# A nanobody against a Deinococcus DUF4279 protein

An arginine on a loop of the target lies among residues from all three of the nanobody's binding loops, the CDRs. The target is a DUF4279 domain-containing protein from an unclassified Deinococcus, and the sequence may represent one domain of it.

Target: MSTLSVKFVASGEFNVKDFTSIAGVSPTRCIEKGERFSNKIPRISEKNRWEYSLPRDSSDIDLDQQVARLTSVFTPNEKAIARFKEECDITYTVLCYFGKSKDSPMPSVFLTSETLSSLSRLRFDIDVDIIEN

Starting nanobody: QVQLVESGGGLVQAGGSLRLSCAASGYTNDDYVFGWFRQAPGKEREGVAAMYLSSGRALYADSVKGRFTISRDKGKNTVYLQMDSLKPEDTATYYCAAEKPIKGDDEFSHWGQGTQVTVSS

Computed backbone of the complex, before any changes:
Amino acid sequence: MSTLSVKFVASGEFNVKDFTSIAGVSPTRCIEKGERFSNKIPRISEKNRWEYSLPRDSSDIDLDQQVARLTSVFTPNEKAIARFKEECDITYTVLCYFGKSKDSPMPSVFLTSETLSSLSRLRFDIDVDIIEN
Amino acid sequence: QVQLVESGGGLVQAGGSLRLSCAASGYTNDDYVFGWFRQAPGKEREGVAAMYLSSGRALYADSVKGRFTISRDKGKNTVYLQMDSLKPEDTATYYCAAEKPIKGDDEFSHWGQGTQVTVSS
Repeated sequence: MSTLSVKFVASGEFNVKDFTSIAGVSPTRCIEKGERFSNKIPRISEKNRWEYSLPRDSSDIDLDQQVARLTSVFTPNEKAIARFKEECDITYTVLCYFGKSKDSPMPSVFLTSETLSSLSRLRFDIDVDIIEN
Repeated sequence: QVQLVESGGGLVQAGGSLRLSCAASGYTNDDYVFGWFRQAPGKEREGVAAMYLSSGRALYADSVKGRFTISRDKGKNTVYLQMDSLKPEDTATYYCAAEKPIKGDDEFSHWGQGTQVTVSS
């Protein structure tokens, strides 16, 4: 069964509490520079990270809808979020991960102009990765 | 799509050395972290070393620190694991893996097929 996971990551040299304040959104995970991602591998975060994921059914593979839902969380403060990027060394990325099952057709990537406009106003890059399970 | 092929495994006496190679293709920039993982029969797979290609920074599990060294050869798109002072407990199938640093997950998306290392006492 094919899956889709979508999350927002702010990564860089910035104060995570300051970003929380200007975005008006609590993160689902913060990792500070030098902290481990997990105990399973010898890997640390080389930058401060601020992550947000919506609770959702991973079998819902509608990319445009999932990205639009995620960006809508940030839209109320989009000007402040965009300005913060100009003031700090920070990147904004919407990470999209398709898990394609072997027997499924190749997923098509489609984003409406409305969704693309929202990404642009927020200064959010989008990264879509498709991996056959 | 990133593709990874390991080589260099074999049988070696305790205290000996081996050098594993991971030939990598299908990526166009240094925005990757490469990891070496190992799995012994009946055990969970564990990460033993990782290298960020952009910075060259290397990290090691405590169990191999000081004995294993991860490195790369840019010209050959190859990542190495030099294993010195090998112990019988290092016996495992070794896997090369790669992921983008921005993902921030403990699971890597791209894996090689594995190469066997056996350390006899």

Numbering is sequential along each chain and follows no antibody scheme. The arginine is target Arg43. Its loop meets the nanobody's framework as well as the CDRs, while CDR3 also reaches neighbouring strands that carry both charged and hydrophobic side chains.

Every structure here is computed, and every statement about binding is drawn from those models without any measurement. Each step mutates the nanobody and compares it with the baseline, the best design so far.

## The end of CDR3

The first step changes glutamate 107 to aspartate. The glutamate has no steady contact with the target. Predicted binding is about the same, and the baseline stays. The shorter acid finds no partner either, and binder Asp105 loses a salt bridge to target Lys7 at no evident cost.

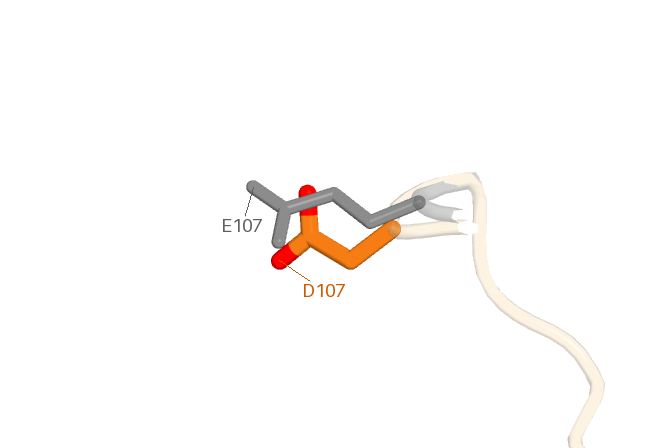
Glutamate 107 to aspartate, with the old side chain gray and the new one orange; target residues, blue in the close-ups, are too distant to appear here. The close-ups each come from a single predicted structure, whose polar contacts are dashed; the text counts only contacts that most of the models share.

Next comes phenylalanine 108 to alanine, removing a ring that rests against target Ile41 and Arg43. This is predicted to weaken binding. No reliable pose emerges, but a methyl group probably cannot replace the ring's broad nonpolar surface.

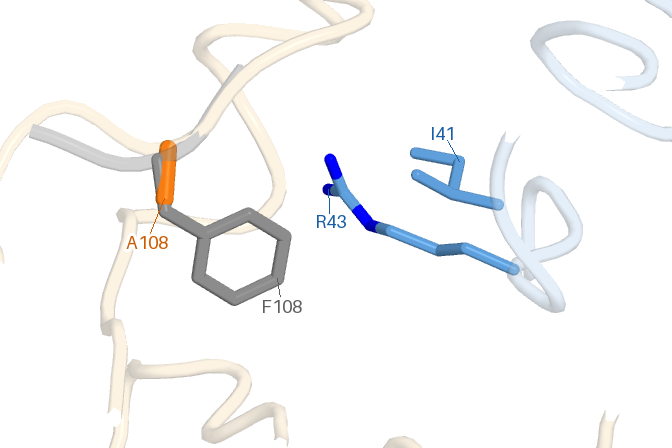
Phenylalanine 108 to alanine, with target Ile41 and Arg43.

## CDR2 and the Arg43 loop

Tyrosine 52 to serine replaces a residue that hydrogen bonds to target Arg43 and the Ile44 backbone and packs against Glu46. Predicted binding is stronger, and Ser52 joins the baseline.

The serine only grazes Glu46, but that target acid gains a hydrogen bond from binder Ser55 and a salt bridge from binder Arg57. Binder Lys100 adds a salt bridge to target Asp129, while the Asp105 bridge to target Lys7 and the packing of Asp106 on target Ser38 disappear. Removing the bulky ring may let the neighbours settle against Glu46. A residue with good contacts of its own can still obstruct better ones.

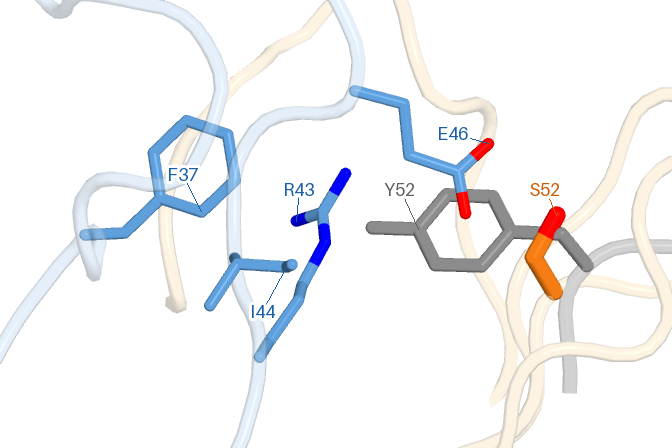
Tyrosine 52 to serine, with target Phe37, Arg43, Ile44 and Glu46.

## CDR3 between the strands and the loop

Lysine 103 to tyrosine alters a residue that packs on target Tyr97 and hydrogen bonds through its backbone to Lys7 and Arg49. The mutation is predicted to weaken binding. Tyrosine keeps those contacts, adding packing on target Leu95 and a hydrogen bond to the Cys96 backbone. Despite further gains nearby, binder Lys100 loses its bridge to target Asp129. That loss, or the removal of positive charge near the target's acids, may outweigh the extra packing.

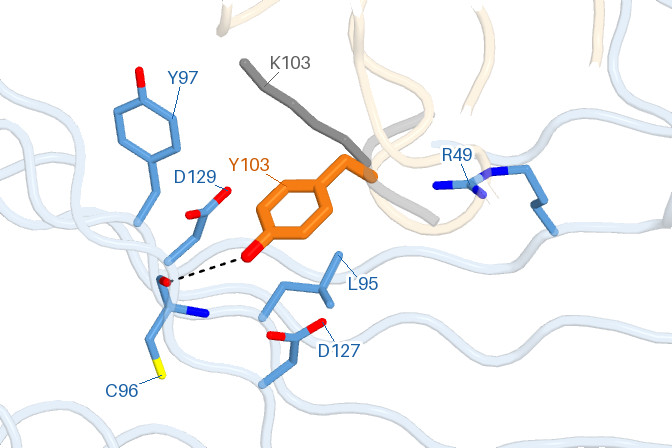
Lysine 103 to tyrosine, with target Arg49, Leu95, Cys96, Tyr97, Asp127 and Asp129.

The following step takes glycine 104 to tyrosine. The glycine's backbone hydrogen bonds to target Arg29. Predicted binding is much weaker, with no dependable pose. There may be no room for a side chain, or the loop may need a backbone shape that glycine adopts most easily.

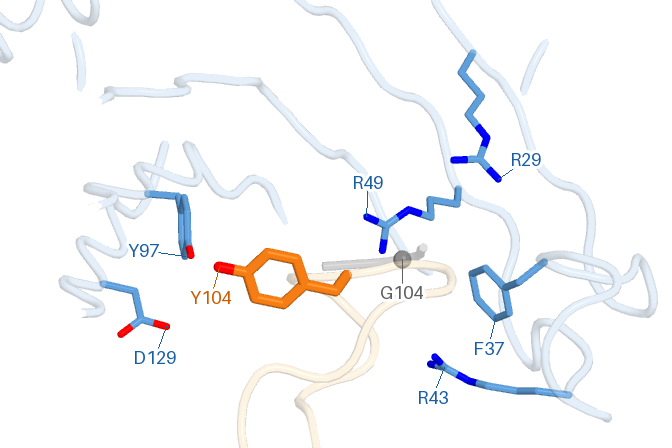
Glycine 104 to tyrosine, with target Arg29, Phe37, Arg43, Arg49, Tyr97 and Asp129.

Aspartate 106 hydrogen bonds to target Ser38, including its backbone, and packs on Ile41. Changing it to threonine is predicted to weaken binding greatly. The threonine merely brushes target Lys7 and Tyr97, and the interface rearranges. Some contacts form, including a salt bridge from binder Lys103 to target Asp129, but Lys100 loses that partner and framework Gly47 loses its backbone bond to target Lys40. The aspartate probably holds CDR3 against this basic loop.

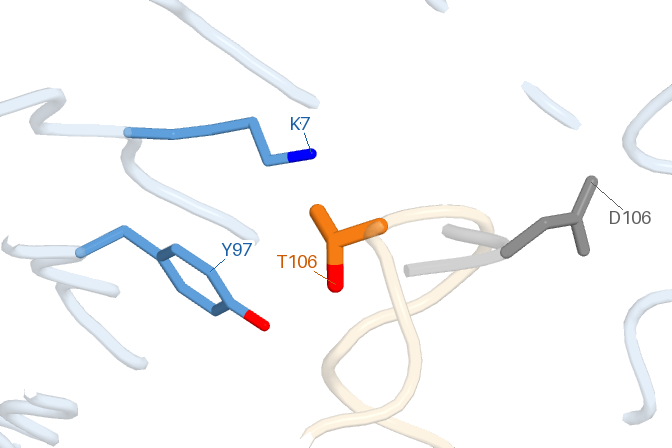
Aspartate 106 to threonine, with the old binder laid onto the new pose beside target Lys7 and Tyr97.

Phenylalanine 108 to alanine now returns on the Ser52 baseline, where the ring makes only a glancing contact with target Arg43. Predicted binding is far weaker, and the pose is uncertain. So light a contact does not explain the loss; the ring may also support the shape of CDR3.

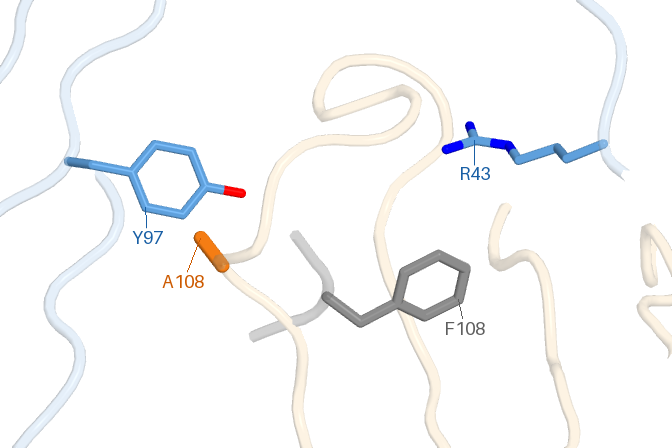
Phenylalanine 108 to alanine, with the variant laid onto the earlier design's pose near target Arg43 and Tyr97.

Lysine 100 to asparagine removes the charge that pairs with target Asp127 and Asp129. This is predicted to weaken binding sharply, and the model gives no trustworthy placement. A short, neutral amide presumably lacks both the reach and the charge to serve these acids.

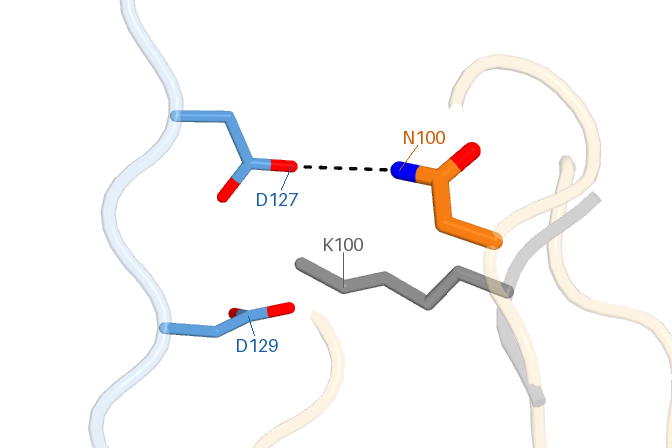
Lysine 100 to asparagine, with target Asp127 and Asp129.

Glycine 104 to lysine revisits the residue whose backbone bonds to target Arg29. Predicted binding is much weaker, again without a reliable pose. Lysine brings positive charge into basic surroundings, but the similar result with tyrosine suggests that having a side chain is itself the difficulty.

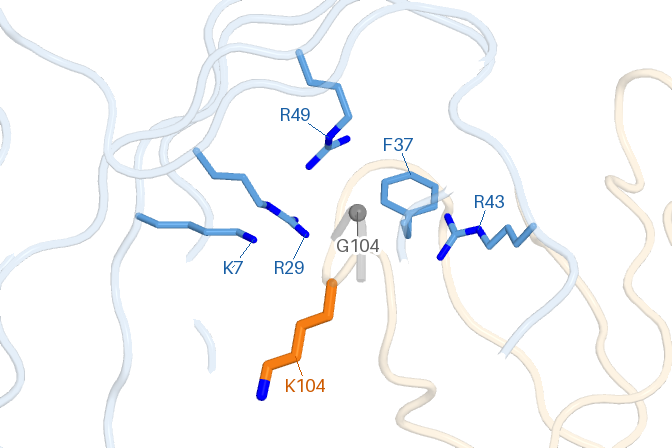
Glycine 104 to lysine, with the variant laid onto the earlier design's pose among target Lys7, Arg29, Phe37, Arg43 and Arg49.

## Around target Lys40 and Pro42

Alanine 50 to glycine trims a CDR2 residue that lightly touches target Pro42. Predicted binding is weaker. The light touch persists, but CDR3 contacts reshuffle: among other changes, binder Asp106 loses a hydrogen bond to target Ser38, and Ser109 leaves target Ile131. The methyl group may steady the nanobody's own structure.

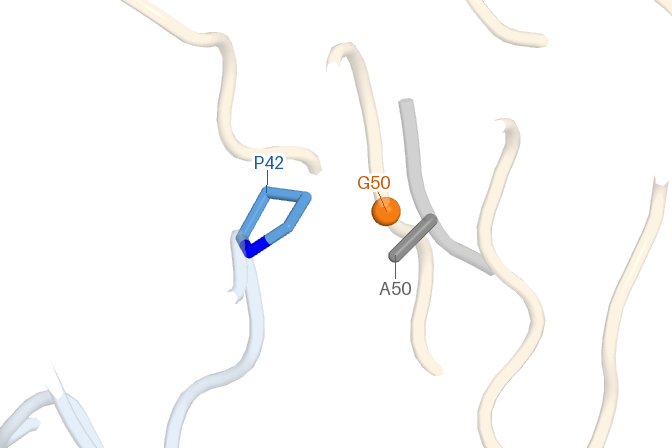
Alanine 50 to glycine, with target Pro42.

Glutamate 107 to aspartate is then tried with Ser52 present. The glutamate still lacks a steady target partner. This time the mutation is predicted to strengthen binding, and the baseline now carries Ser52 and Asp107. The aspartate forms a salt bridge with target Lys40, and binder Asp106 regains its packing on target Ser38. The earlier CDR2 change may have positioned the loop so that the shorter side chain fits, which shows why a neutral mutation can merit retesting in a new background.

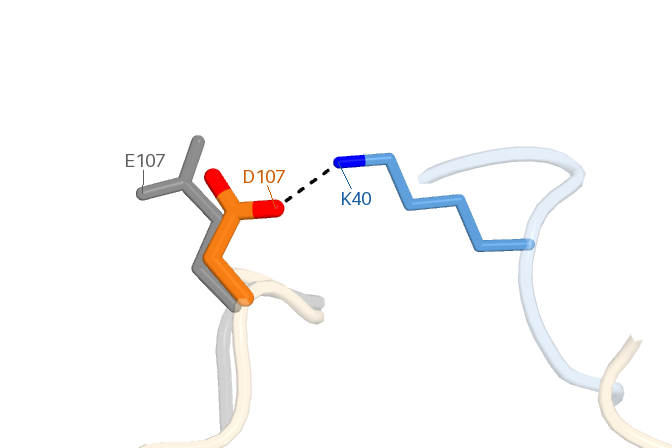
Glutamate 107 to aspartate, with target Lys40.

## The hydrophobic strand surface

Isoleucine 102 packs on target Val9 and Leu95, and its backbone bonds to Arg49. With methionine in its place, predicted binding is weaker. All these contacts survive and one with target Ser11 is added, so contacts alone do not account for the result. The branched, less flexible isoleucine may fit the patch better.

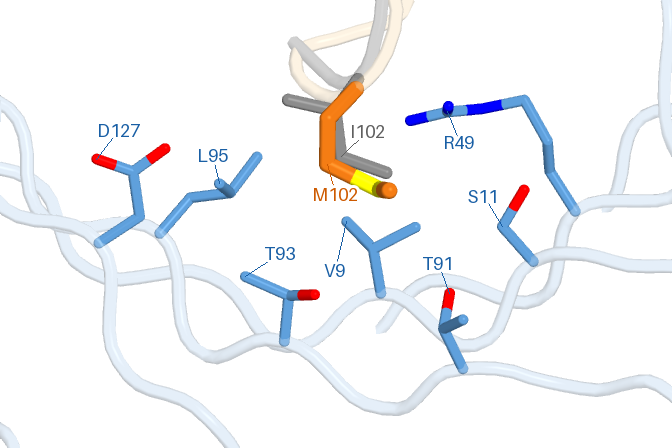
Isoleucine 102 to methionine, with target Val9, Ser11, Arg49, Thr91, Thr93, Leu95 and Asp127.

Serine 109 to histidine enlarges a residue lying against target Ile131. It is predicted to weaken binding. The histidine packs on target Tyr97 instead, perhaps because its ring cannot fit where the serine sits.

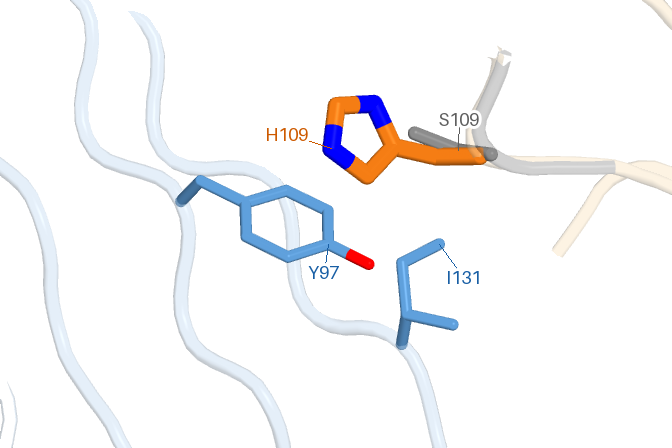
Serine 109 to histidine, with target Tyr97 and Ile131.

## Charged and polar neighbours

In CDR2, serine 55 to lysine replaces a hydrogen bond donor to target Glu46. Predicted binding is weaker. The lysine packs against the glutamate but forms no salt bridge, probably because it is too long for a spot that suits a short hydroxyl.

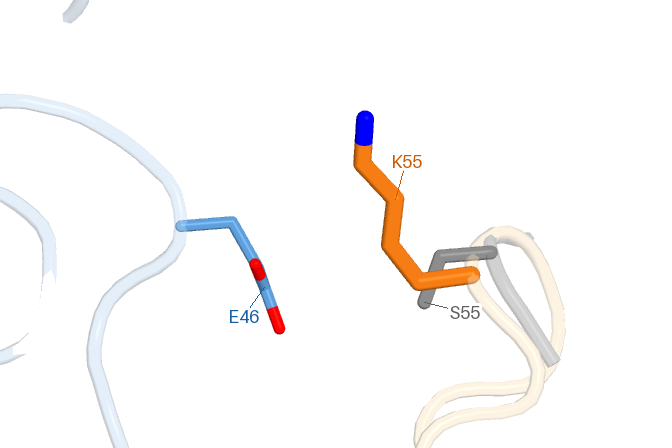
Serine 55 to lysine, with target Glu46.

Glycine 104 to aspartate places an acid where the backbone meets target Arg29. Predicted binding is far weaker. The aspartate does bridge to target Lys7 and Arg29, but it also approaches the like charge of Glu51. Binder Lys103 loses its backbone bond to target Lys7, and Asp106 loses bonds to target Ser38 and Arg43. With aromatic, basic and acidic replacements all faring badly, limited space or backbone geometry is the likeliest common cause.

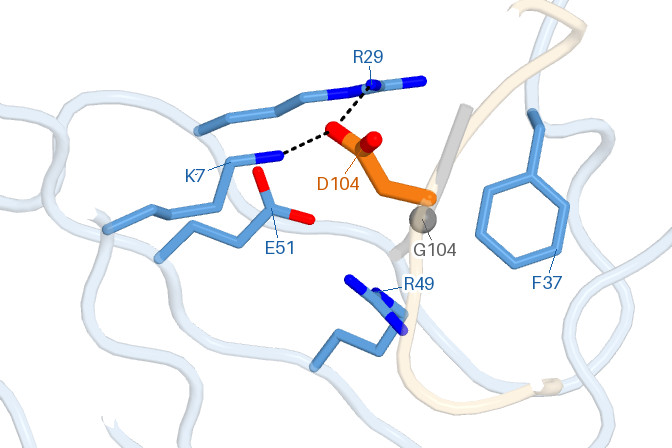
Glycine 104 to aspartate, with target Lys7, Arg29, Phe37, Arg49 and Glu51.

Aspartate 107 to asparagine neutralizes the partner of target Lys40. Predicted binding is essentially unchanged, and the baseline keeps aspartate. The amide hydrogen bonds to the same lysine, suggesting that length and polarity matter more here than charge.

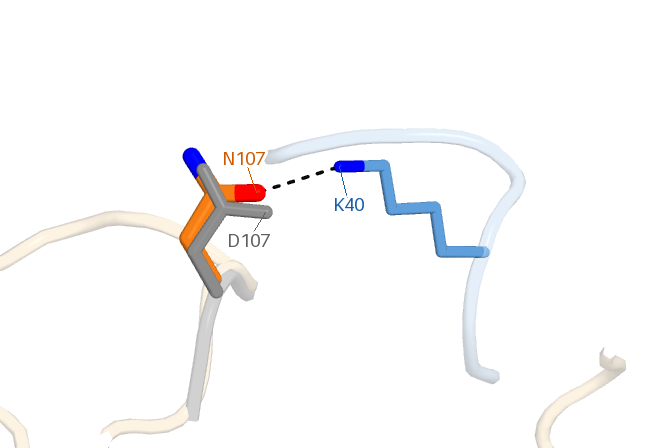
Aspartate 107 to asparagine, with target Lys40.

Glutamate 99 to serine shortens a CDR3 residue that only skims target Tyr97. The mutation is predicted to weaken binding severely, leaving no credible pose. Its target contact offers little explanation, though the glutamate may help organize CDR3 from within.

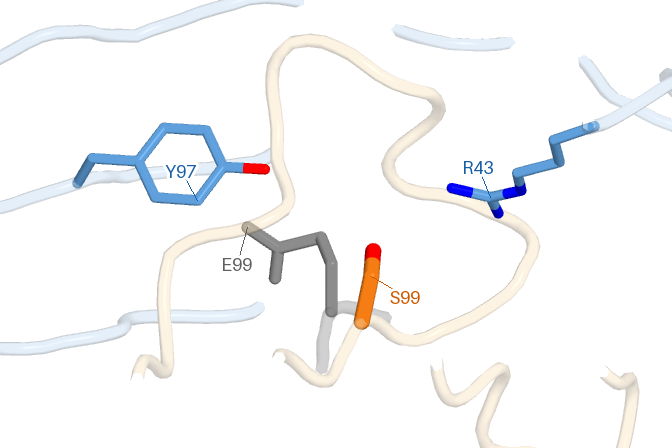
Glutamate 99 to serine, with target Arg43 and Tyr97.

## What the target favors

The best design combines tyrosine 52 to serine with glutamate 107 to aspartate. Its interface is confidently modelled, and its predicted binding is far stronger than that of the starting nanobody.

Final nanobody: QVQLVESGGGLVQAGGSLRLSCAASGYTNDDYVFGWFRQAPGKEREGVAAMSLSSGRALYADSVKGRFTISRDKGKNTVYLQMDSLKPEDTATYYCAAEKPIKGDDDFSHWGQGTQVTVSS

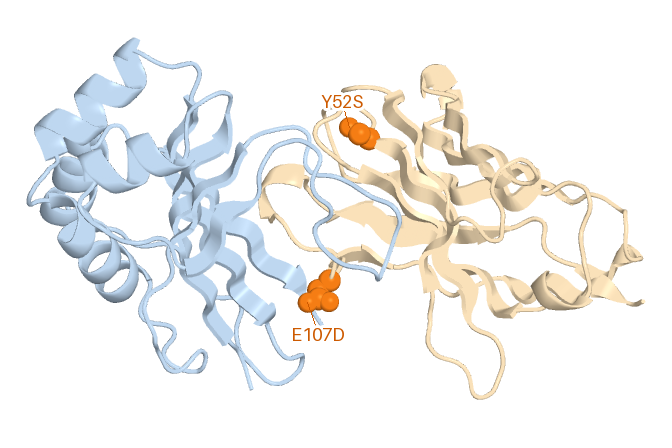
The final complex, with the target pale blue, the binder pale orange and the side chains that differ from the start as orange spheres.

On the target's strands, the predictions favor lysine at binder position 100 for Asp127 and Asp129, isoleucine at 102 for Val9 and Leu95, and lysine at 103 beside Tyr97. They also favor glycine at 104 by Arg29 and a small serine at 109 against Ile131.

Along the target's loop, they favor aspartate at binder position 106 for Ser38 and Arg43, aspartate or asparagine at 107 for Lys40, and phenylalanine at 108 by Ile41. Serines at 52 and 55 suit the approach to target Glu46, which pairs with binder Arg57. Binder Val33, Phe37, Gly47 and Leu59 also meet this loop but are untested.

The models argue against a side chain at binder position 104, bulk at 52, 55 or 109, and trimming Ala50, Glu99 or Phe108, however modest their target contacts look. Added contacts are no guarantee of stronger predicted binding, especially when they come at the expense of those already holding CDR3 in place.